# An antibody Fv against an archaeal anti-sigma factor antagonist

Target sequence: MEISQTTINDVPVVSVSGRIDAATSRDLETVLNDLIEQNQSMIVLDLGGVEYVSSVGLRVMLAALKKVKPKKGDLLLVSMQPFVKEVFEITGFTRLFAIFPGQAEALLHAKSH

Starting Fv, with each chain numbered sequentially: VH: QVQLVQSGAEVKKPGSSVKVSCKASGGTSDNPITSWVRQAPGQGLEWMGWILPLTDAANYAQKFQGRVIITADESSNTAYMELNSLKSEDTAVYYCAKINDDGFLSPDFLGSGRFEIWGQGTMVTVSS VL: DIVLTQTPLSLPVSLGDQASISCRSSQSLLNSRGNTYLHWYLQKPGQSPKLLIYKVSNRASGVPDRFSGSGSGTDFTLKISRVEAEDLGVYFCSQIYYGLRSTFGAGTKLELK

In silico complex, binder last:
């Protein structure tokens, strides 16, 4: 798993590639928690490079969402491959997350909030 | 060693409801989905539905739609199956089972699941 | 829902016999990724079902090599090369399809003559 981070219009953009599994979910959790502790509550998570998502990985994303929502923030998910979208639809995650086709749409959302 | 421990046997009257519990003990894994399967005496296995505690998403077999409610409490690692408007035909052993990680954790999620871990079963008898 | 039809429903044997159980599905179980999620369970008297064979032909942990599974598309077979007393019970085929919805065959009772 590779994680990269940039900032666009004062919004952190975290891009993940490869596998989000039990072994690698801690790295993603650390990155998201560090941003939240730095008072970054509006976060774009780019899943375009994600090949595999475990239940532990989904739990990390949900925990981050629960931390940013009280701070009037959000965890914005973008660029999901078709199979990731199917998992999120079946498991009900589409009801919990704001999901966008790409970074541009999510950044427009972040700007107006 | 992961185990699924179900609540005890119940005797119910027609028209009433039953709620069976299923607690995972010996640790939690990456497979949060719990499925429910029943078996009438001398008969085959009949899938009822599943629950994902993280999101409360549930899916039910057509036969039970409108009568079954499957819920979960993630903090206690316990799933519940409630069957309403009981009839004598609902007399059965009710099992909970875990769907394996391959079904949830892969690009083949939509068809890869299997029941690797089963609870001990809960006999529910519906009689006058 | 996908219907699984098992034959025979009862299979009387002597110990040491070969046994063969058929499972036929109402539609092809070959998915778009080239996988087939057809599984076999054994339920011994007074016990919960146990996974025997998964994905057509893979033996679950601890299952003796006298058990084998085969088939493709709509037609599947479980074979026992030499029946032992511990093999007696009811055999179920099952499949899981879209939305993690399951169906089971009616079962085949393997019993002594």
């Amino acid at each position: 798993m590779e994680i990269s981070q940039t900032t666009i219009n004062d919004v952190p953009v975290v891009s993940v590639s490869g596998r989000i599994d039990a072994a690698t979910s801690r790295d993603l959790e650390t990155v998201l928690n560090d941003l939240i502790e730095q008072n970054q509550s509006m976060i774009v998570l780019d899943l375009g490079g994600v090949e595999y998502v475990s239940s532990v990985g989904l739990r990390v994303m949900l925990a981050a969402l629960k931390k940013v929502k009280p701070k009037k923030g959000d965890l914005l998910l973008v660029s999901m491959q078709p199979f990731v979208k199917e998992v999120f639809e079946i498991t009900g995650f589409t009801r919990l997350f704001a999901i966008f086709p790409g970074q541009a749409e999510a950044l427009l959302h972040a700007k107006s909030h | 060693q992961v185990q699924l421990v179900q609540s005890g046997a119940e005797v119910k009257k027609p028209g009433s409801s039953v709620k069976v519990s299923c607690k995972a003990s010996g640790g939690t894994s990456d497979n949060p989905i719990t499925s429910w399967v029943r078996q009438a005496p001398g008969q085959g296995l009949e899938w009822m539905g599943w629950i994902l505690p993280l999101t409360d998403a549930a899916n039910y077999a057509q036969k039970f739609q409108g009568r079954v409610i499957i819920t979960a409490d993630e903090s206690s690692n316990t799933a519940y199956m409630e069957l309403n408007s009981l009839k004598s035909e609902d007399t059965a052993v009710y099992y909970c089972a875990k769907i394996n990680d391959d079904g949830f954790l892969s690009p083949d999620f939509l068809g890869s699941g299997r029941f690797e871990i089963w609870g001990q079963g809960t006999m529910v008898t519906v009689s006058s | 829902d996908i219907v699984l039809t098992q034959t025979p429903l009862s299979l009387p044997v002597s110990l040491g016999d070969q046994a063969s159980i058929s499972c036929r599905s109402s539609q092809s179980l070959l998915n778009s990724r080239g996988n087939t999620y057809l599984h076999w369970y054994l339920q011994k008297p007074g016990q919960s079902p146990k996974l025997l064979i998964y994905k057509v032909s893979n033996r679950a942990s601890g299952v003796p090599d006298r058990f084998s599974g085969s088939g493709s598309g709509t037609d599947f077979t479980l074979k026992i090369s030499r029946v032992e007393a511990e093999d007696l019970g009811v055999y179920f085929c099952s499949q899981i399809y879209y939305g993690l919805r399951s169906t089971f065959g009616a079962g085949t009772k393997l019993e002594l003559k």

All structures and binding effects described here are computed, and none has been measured.

## Heavy CDR3, heavy CDR1 and the light chain

What does heavy Asn31Gly/Phe104Leu do to the starting design, our first incumbent? Asn31 in CDR1 has no steady contact, while Phe104 in CDR3 rests against target Ser55, Leu58 and Thr91.

Prediction: The effect is neutral, and the incumbent stays. Gly31 also makes no steady contact, and the smaller Leu104 keeps only target Leu58. Heavy Asp101 replaces the heavy Asp30 backbone in hydrogen bonding to target Ser55, and heavy Thr55 stops packing on target Thr91. The new bond may offset the lost packing.

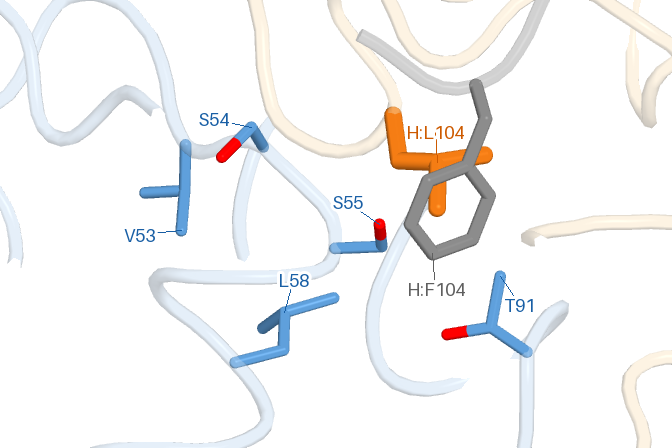
Heavy Phe104Leu near target Ser55, Leu58 and Thr91, with the old side chain in gray, the new one in orange and target residues in blue. In every panel, a dashed line is a polar contact in that particular model; a bond that most other predictions lack is treated as absent in the text.

Light Arg33, in CDR1, only grazes target Phe83. How does Arg33Val fare?

Prediction: This mutant is level with the incumbent and is set aside. The short valine has no steady contact, which suggests that the arginine's glancing touch contributes little.

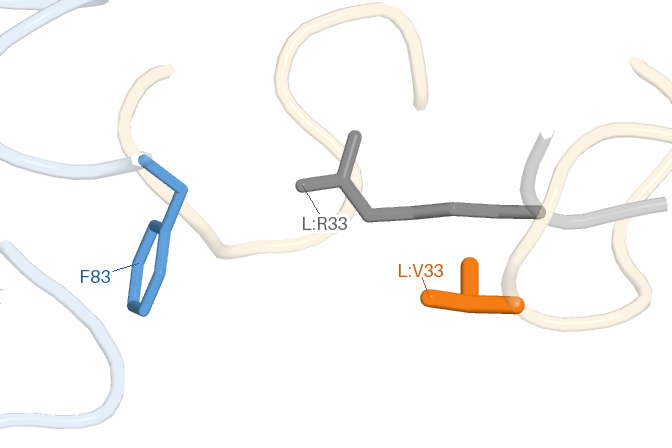
Light Arg33Val beside target Phe83.

What follows from combining heavy Leu110Pro with light Arg101Gln, both in CDR3 loops? Leu110 lies against target Glu86 and Ile90, whereas Arg101 has no steady partner.

Prediction: The effect is neutral, so neither edit is kept. Neither new residue holds a steady contact with the target. The leucine's packing therefore seems dispensable, although this pair does not test it alone.

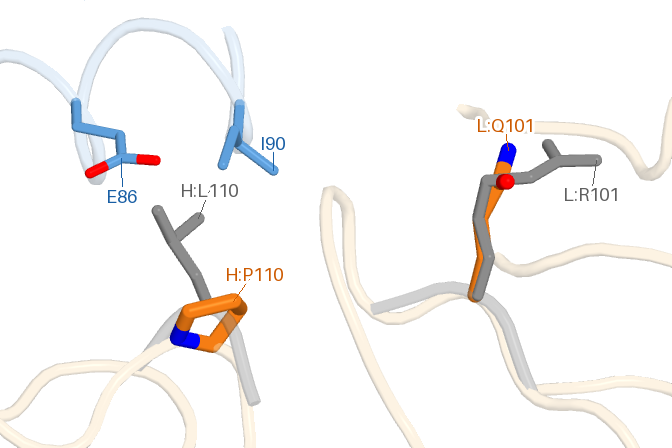
Heavy Leu110Pro and light Arg101Gln, with target Glu86 and Ile90.

## Heavy CDR2 and its surroundings

Heavy Leu54, in CDR2, packs against target Arg59, Leu62 and Phe93. What is the effect of Leu54His?

Prediction: The effect is negative, and the leucine stays. His54 hydrogen bonds to and packs on target Arg59 but leaves Leu62 and Phe93. The pose shifts: light Leu100 reaches target Ile90, while heavy Leu52 and Thr55 lose their hold on target Thr91, including the Thr55 hydrogen bond. A polar ring probably suits this largely hydrophobic patch poorly.

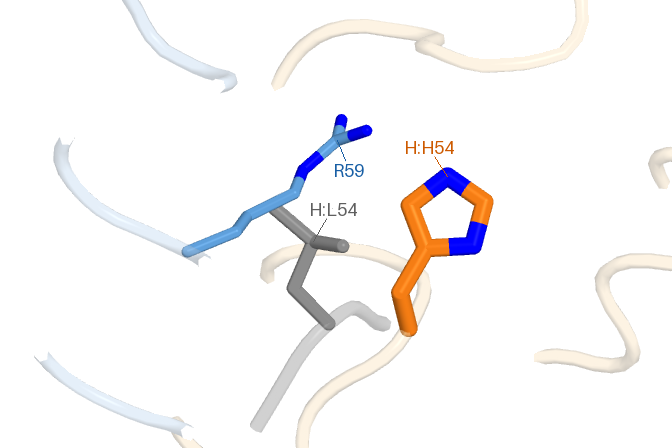
Heavy Leu54His at target Arg59, with the old binder laid onto the new pose.

How does heavy Leu54Ser/Phe109Trp compare? Leu54 sits on the same patch, and Phe109 in CDR3 covers target Val87, Ile90 and Thr91.

Prediction: The pair has a negative effect and is dropped. Ser54 merely brushes target Leu62 and Phe93, and Trp109 keeps Val87 and Ile90 but not Thr91. Heavy Asp102 gains packing and a backbone hydrogen bond with target Tyr52. Lost hydrophobic cover at heavy 54 is a plausible cause, but the tryptophan could share the cost.

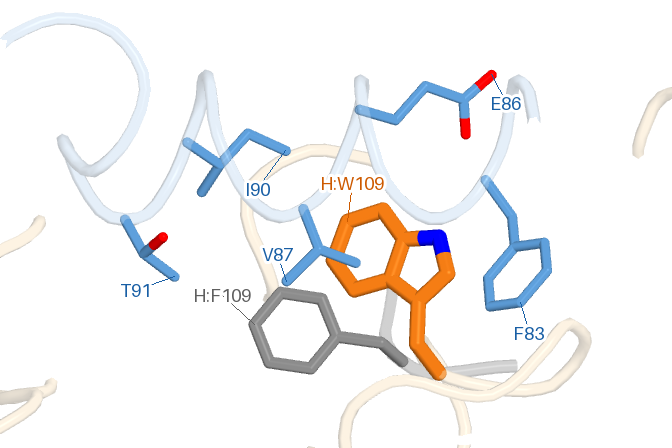
Heavy Phe109Trp among target Phe83, Glu86, Val87, Ile90 and Thr91.

Heavy Asp30 hydrogen bonds through its backbone to target Ser55, and heavy Leu54 meets target Arg59, Leu62 and Phe93. What does Asp30Ser/Leu54Phe do?

Prediction: Here the effect is negative, leaving the incumbent in place. Ser30 keeps the backbone bond, and Phe54 adds target Leu58 to the leucine's partners. However, heavy Thr55 stops packing on target Thr91 and Gly92. The bulky ring may displace its neighbour, though the loss of the aspartate could also matter.

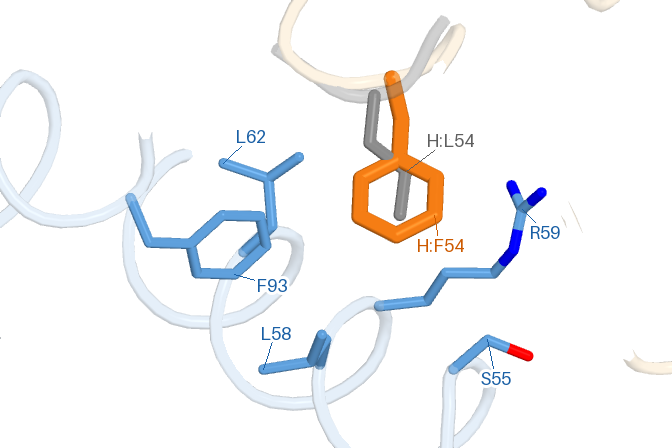
Heavy Leu54Phe with target Ser55, Leu58, Arg59, Leu62 and Phe93.

What about heavy Asp30Leu/Leu54Ser, which replaces the same residues, one bonded to target Ser55 and the other lying on the Leu62 and Phe93 patch?

Prediction: The mutant's effect is negative, and it is discarded. Leu30 preserves the backbone bond, which needs no particular side chain. Ser54 only skims target Leu62, Phe93 and Leu96. Since both mutants carrying this serine fall behind, the likeliest explanation is that it is too small and polar for the patch.

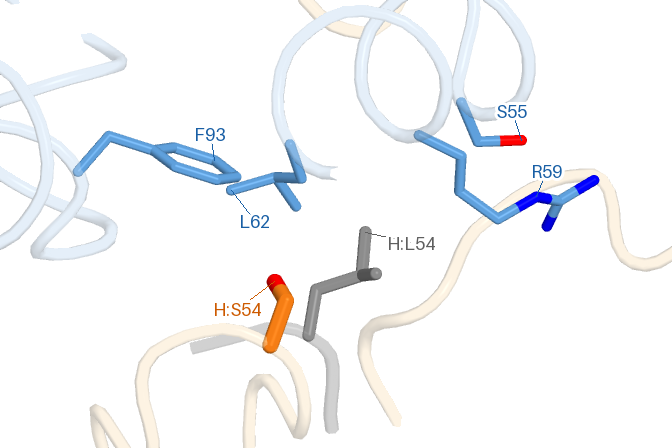
Heavy Leu54Ser near target Ser55, Arg59, Leu62 and Phe93.

The methyl group of heavy Ala57, in CDR2, is near the target, and the residue packs on target Thr91. What happens with Ala57Gly?

Prediction: Removing the methyl has a negative effect, so alanine remains. Gly57 makes only faint contact with target Thr91 and Arg95, and heavy Thr55 also loses its packing on Thr91. Glycine may both leave a gap and loosen the loop.

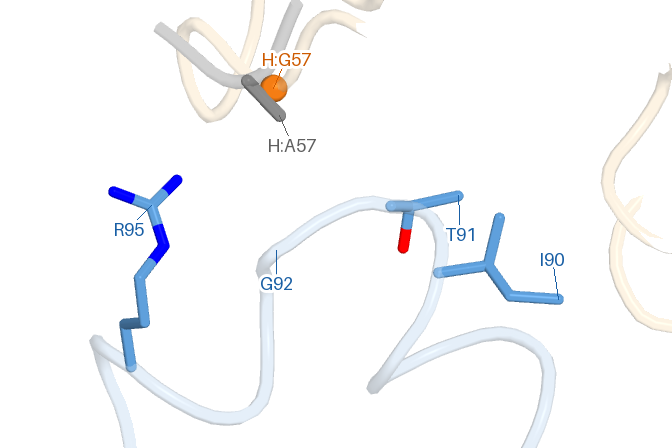
Heavy Ala57Gly beside target Ile90, Thr91, Gly92 and Arg95.

Heavy Leu52 and Ala57 both lean on target Thr91. How does Leu52His/Ala57Ser fare?

Prediction: The effect is neutral, and the incumbent stands. His52 keeps target Thr91 and reaches Phe93, while Ser57 lightly touches Ile90, Thr91, Gly92 and Arg95. A gain at heavy 52 might balance a loss at 57, or both edits might simply be tolerated.

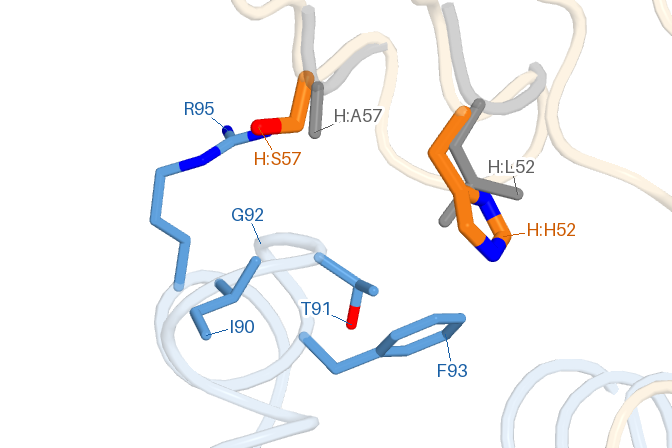
Heavy Leu52His/Ala57Ser with target Ile90, Thr91, Gly92, Phe93 and Arg95.

## Along target Glu86 to Leu96

What does heavy Leu110Met do to a position that rests on target Glu86 and Ile90?

Prediction: The result is neutral, and the edit is not adopted. The flexible methionine makes no steady contact. Together with the proline mutant, this suggests that packing from heavy 110 adds little to predicted binding.

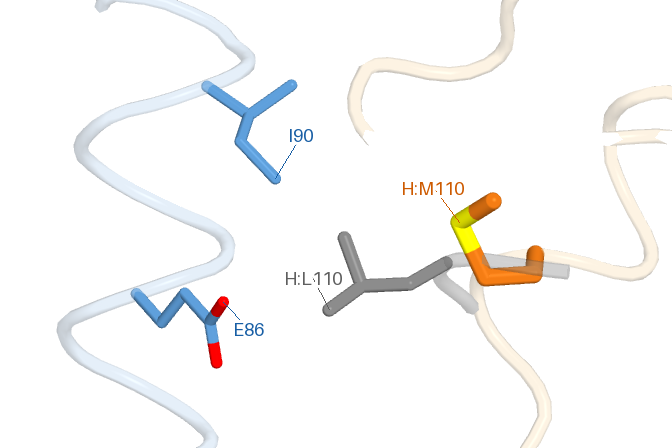
Heavy Leu110Met near target Glu86 and Ile90.

Heavy Leu52 packs only on target Thr91. What is the effect of Leu52Phe on its own?

Prediction: The effect is positive, and this mutant becomes the incumbent. Phe52 retains target Thr91 and extends to Phe93, so added packing between aromatic side chains probably explains the gain. Histidine also reached Phe93 without a net benefit, but it is more polar and came with another edit.

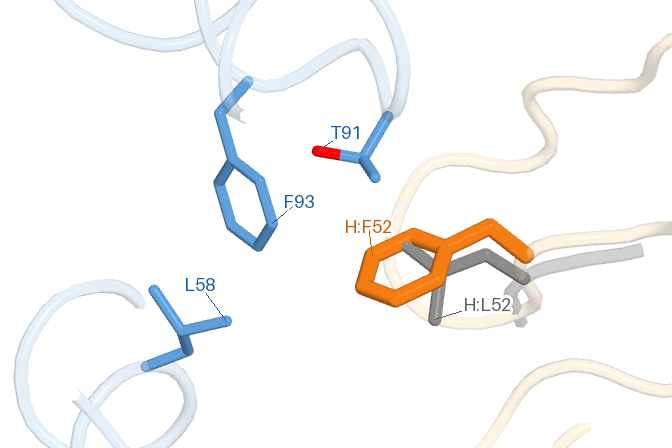
Heavy Leu52Phe with target Leu58, Thr91 and Phe93.

Heavy Phe52 now spans target Thr91 and Phe93, while heavy Asn100 in CDR3 has no steady contact. How does Phe52Asn/Asn100Asp compare?

Prediction: The pair has a positive effect, and both edits enter the new incumbent. Asn52 still packs on target Phe93, and its amide hydrogen bonds to the Thr91 backbone. Asp100 has no steady contact. The backbones of heavy Ser29 and Asp30 form new bonds with target Ser55, and heavy Phe104 gains packing on target Thr91 as heavy Ala57 loses it. Satisfying a backbone polar group while staying against Phe93 may be the advantage, but an indirect contribution from Asp100 cannot be excluded.

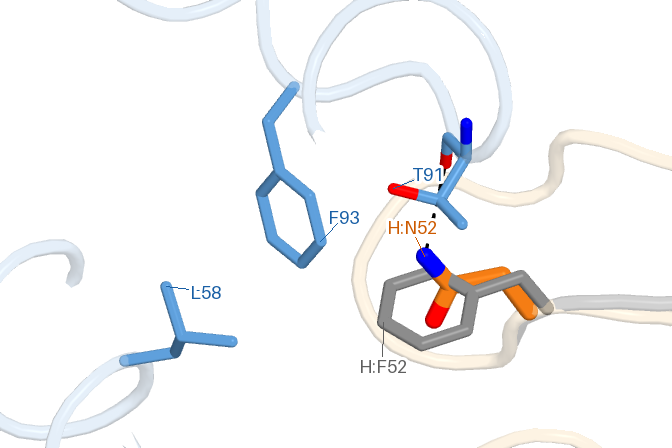
Heavy Phe52Asn with target Leu58, Thr91 and Phe93.

In this incumbent, heavy Leu54 contacts target Leu58, Arg59, Leu62 and Phe93. Heavy Thr55 hydrogen bonds to the target Thr91 backbone and packs on Gly92, Phe93 and Leu96. What does Leu54Ile/Thr55Pro do?

Prediction: The effect is negative, and the incumbent is retained. Ile54 keeps only target Leu62 and Phe93, while Pro55 preserves the packing but has no donor for the hydrogen bond. Heavy Ser29 and Asp30 lose bonds to target Ser55, and Asp30 its bond to target Tyr52, although heavy Ser106 gains packing there. Either isoleucine's different branching or the missing hydroxyl could be responsible.

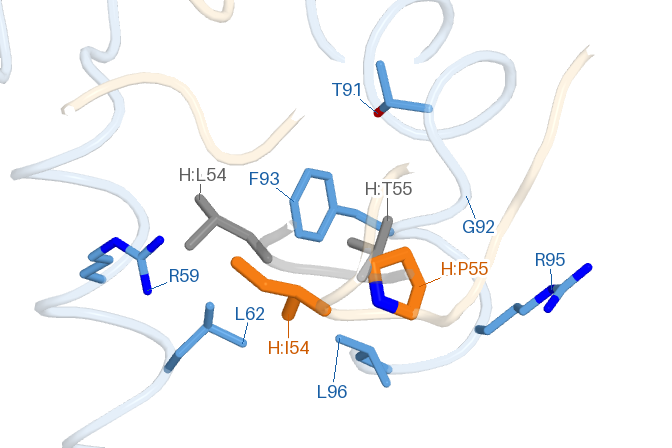
Heavy Leu54Ile/Thr55Pro among target Arg59, Leu62, Thr91, Gly92, Phe93, Arg95 and Leu96.

What comes of heavy Thr55Ser/Leu110Ile? Thr55 bonds to the target Thr91 backbone and lies on Gly92, Phe93 and Leu96, while Leu110 meets target Glu86 and Ile90.

Prediction: The effect is neutral, so the incumbent is unchanged. Heavy Ser55 keeps the Thr91 bond, gives up target Leu96 and adds a backbone bond to target Arg95. Ile110 adds target Val87. The heavy CDR1 bonds lost in the previous mutant disappear here too, which suggests that they are not decisive and that the hydroxyl at heavy 55 may matter more.

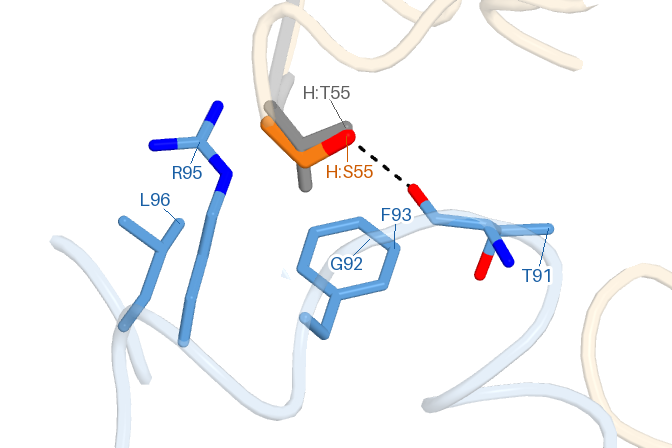
Heavy Thr55Ser with target Thr91, Gly92, Phe93, Arg95 and Leu96.

## What the target asks of a binder

The best design overall carries heavy Leu52Asn/Asn100Asp, reached by way of Phe52. It is predicted to bind better than the start, with moderate confidence in the modelled interface.

Final sequence: VH: QVQLVQSGAEVKKPGSSVKVSCKASGGTSDNPITSWVRQAPGQGLEWMGWINPLTDAANYAQKFQGRVIITADESSNTAYMELNSLKSEDTAVYYCAKIDDDGFLSPDFLGSGRFEIWGQGTMVTVSS VL: DIVLTQTPLSLPVSLGDQASISCRSSQSLLNSRGNTYLHWYLQKPGQSPKLLIYKVSNRASGVPDRFSGSGSGTDFTLKISRVEAEDLGVYFCSQIYYGLRSTFGAGTKLELK

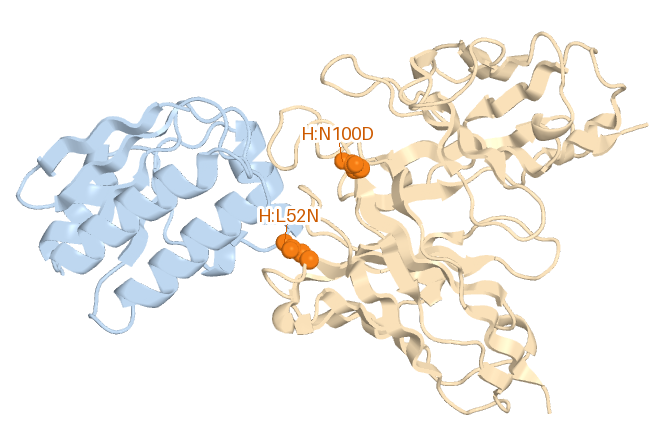
The final complex, with the target in pale blue, the binder in pale orange and the side chains that differ from the start as orange spheres.

The predictions favor a close fit of heavy CDR2 against target Thr91 and Phe93. At heavy 52 they favor a side chain that reaches Phe93: phenylalanine or, better still in the company of Asp100, an asparagine that bonds to the Thr91 backbone. Heavy 54 does best with leucine against target Leu58, Arg59, Leu62 and Phe93. Heavy 55 appears to suit a small hydroxyl side chain, threonine or serine, and alanine is preferred at heavy 57.

Around this core, the model places hydrophobic heavy Trp50, Phe104, Leu105, Pro107 and Phe109, along with light Tyr98, on a surface that includes target Leu58, Phe83, Val87 and Ile90. Heavy Glu74 forms a salt bridge with target Arg59. These contacts were not tested singly. Heavy 110 and light 33 tolerate the replacements tried, with no predicted gain.

The predictions argue against glycine at heavy 57 and histidine at heavy 54. On the weaker evidence of paired edits, they also discourage serine, phenylalanine or isoleucine at heavy 54, and proline at heavy 55.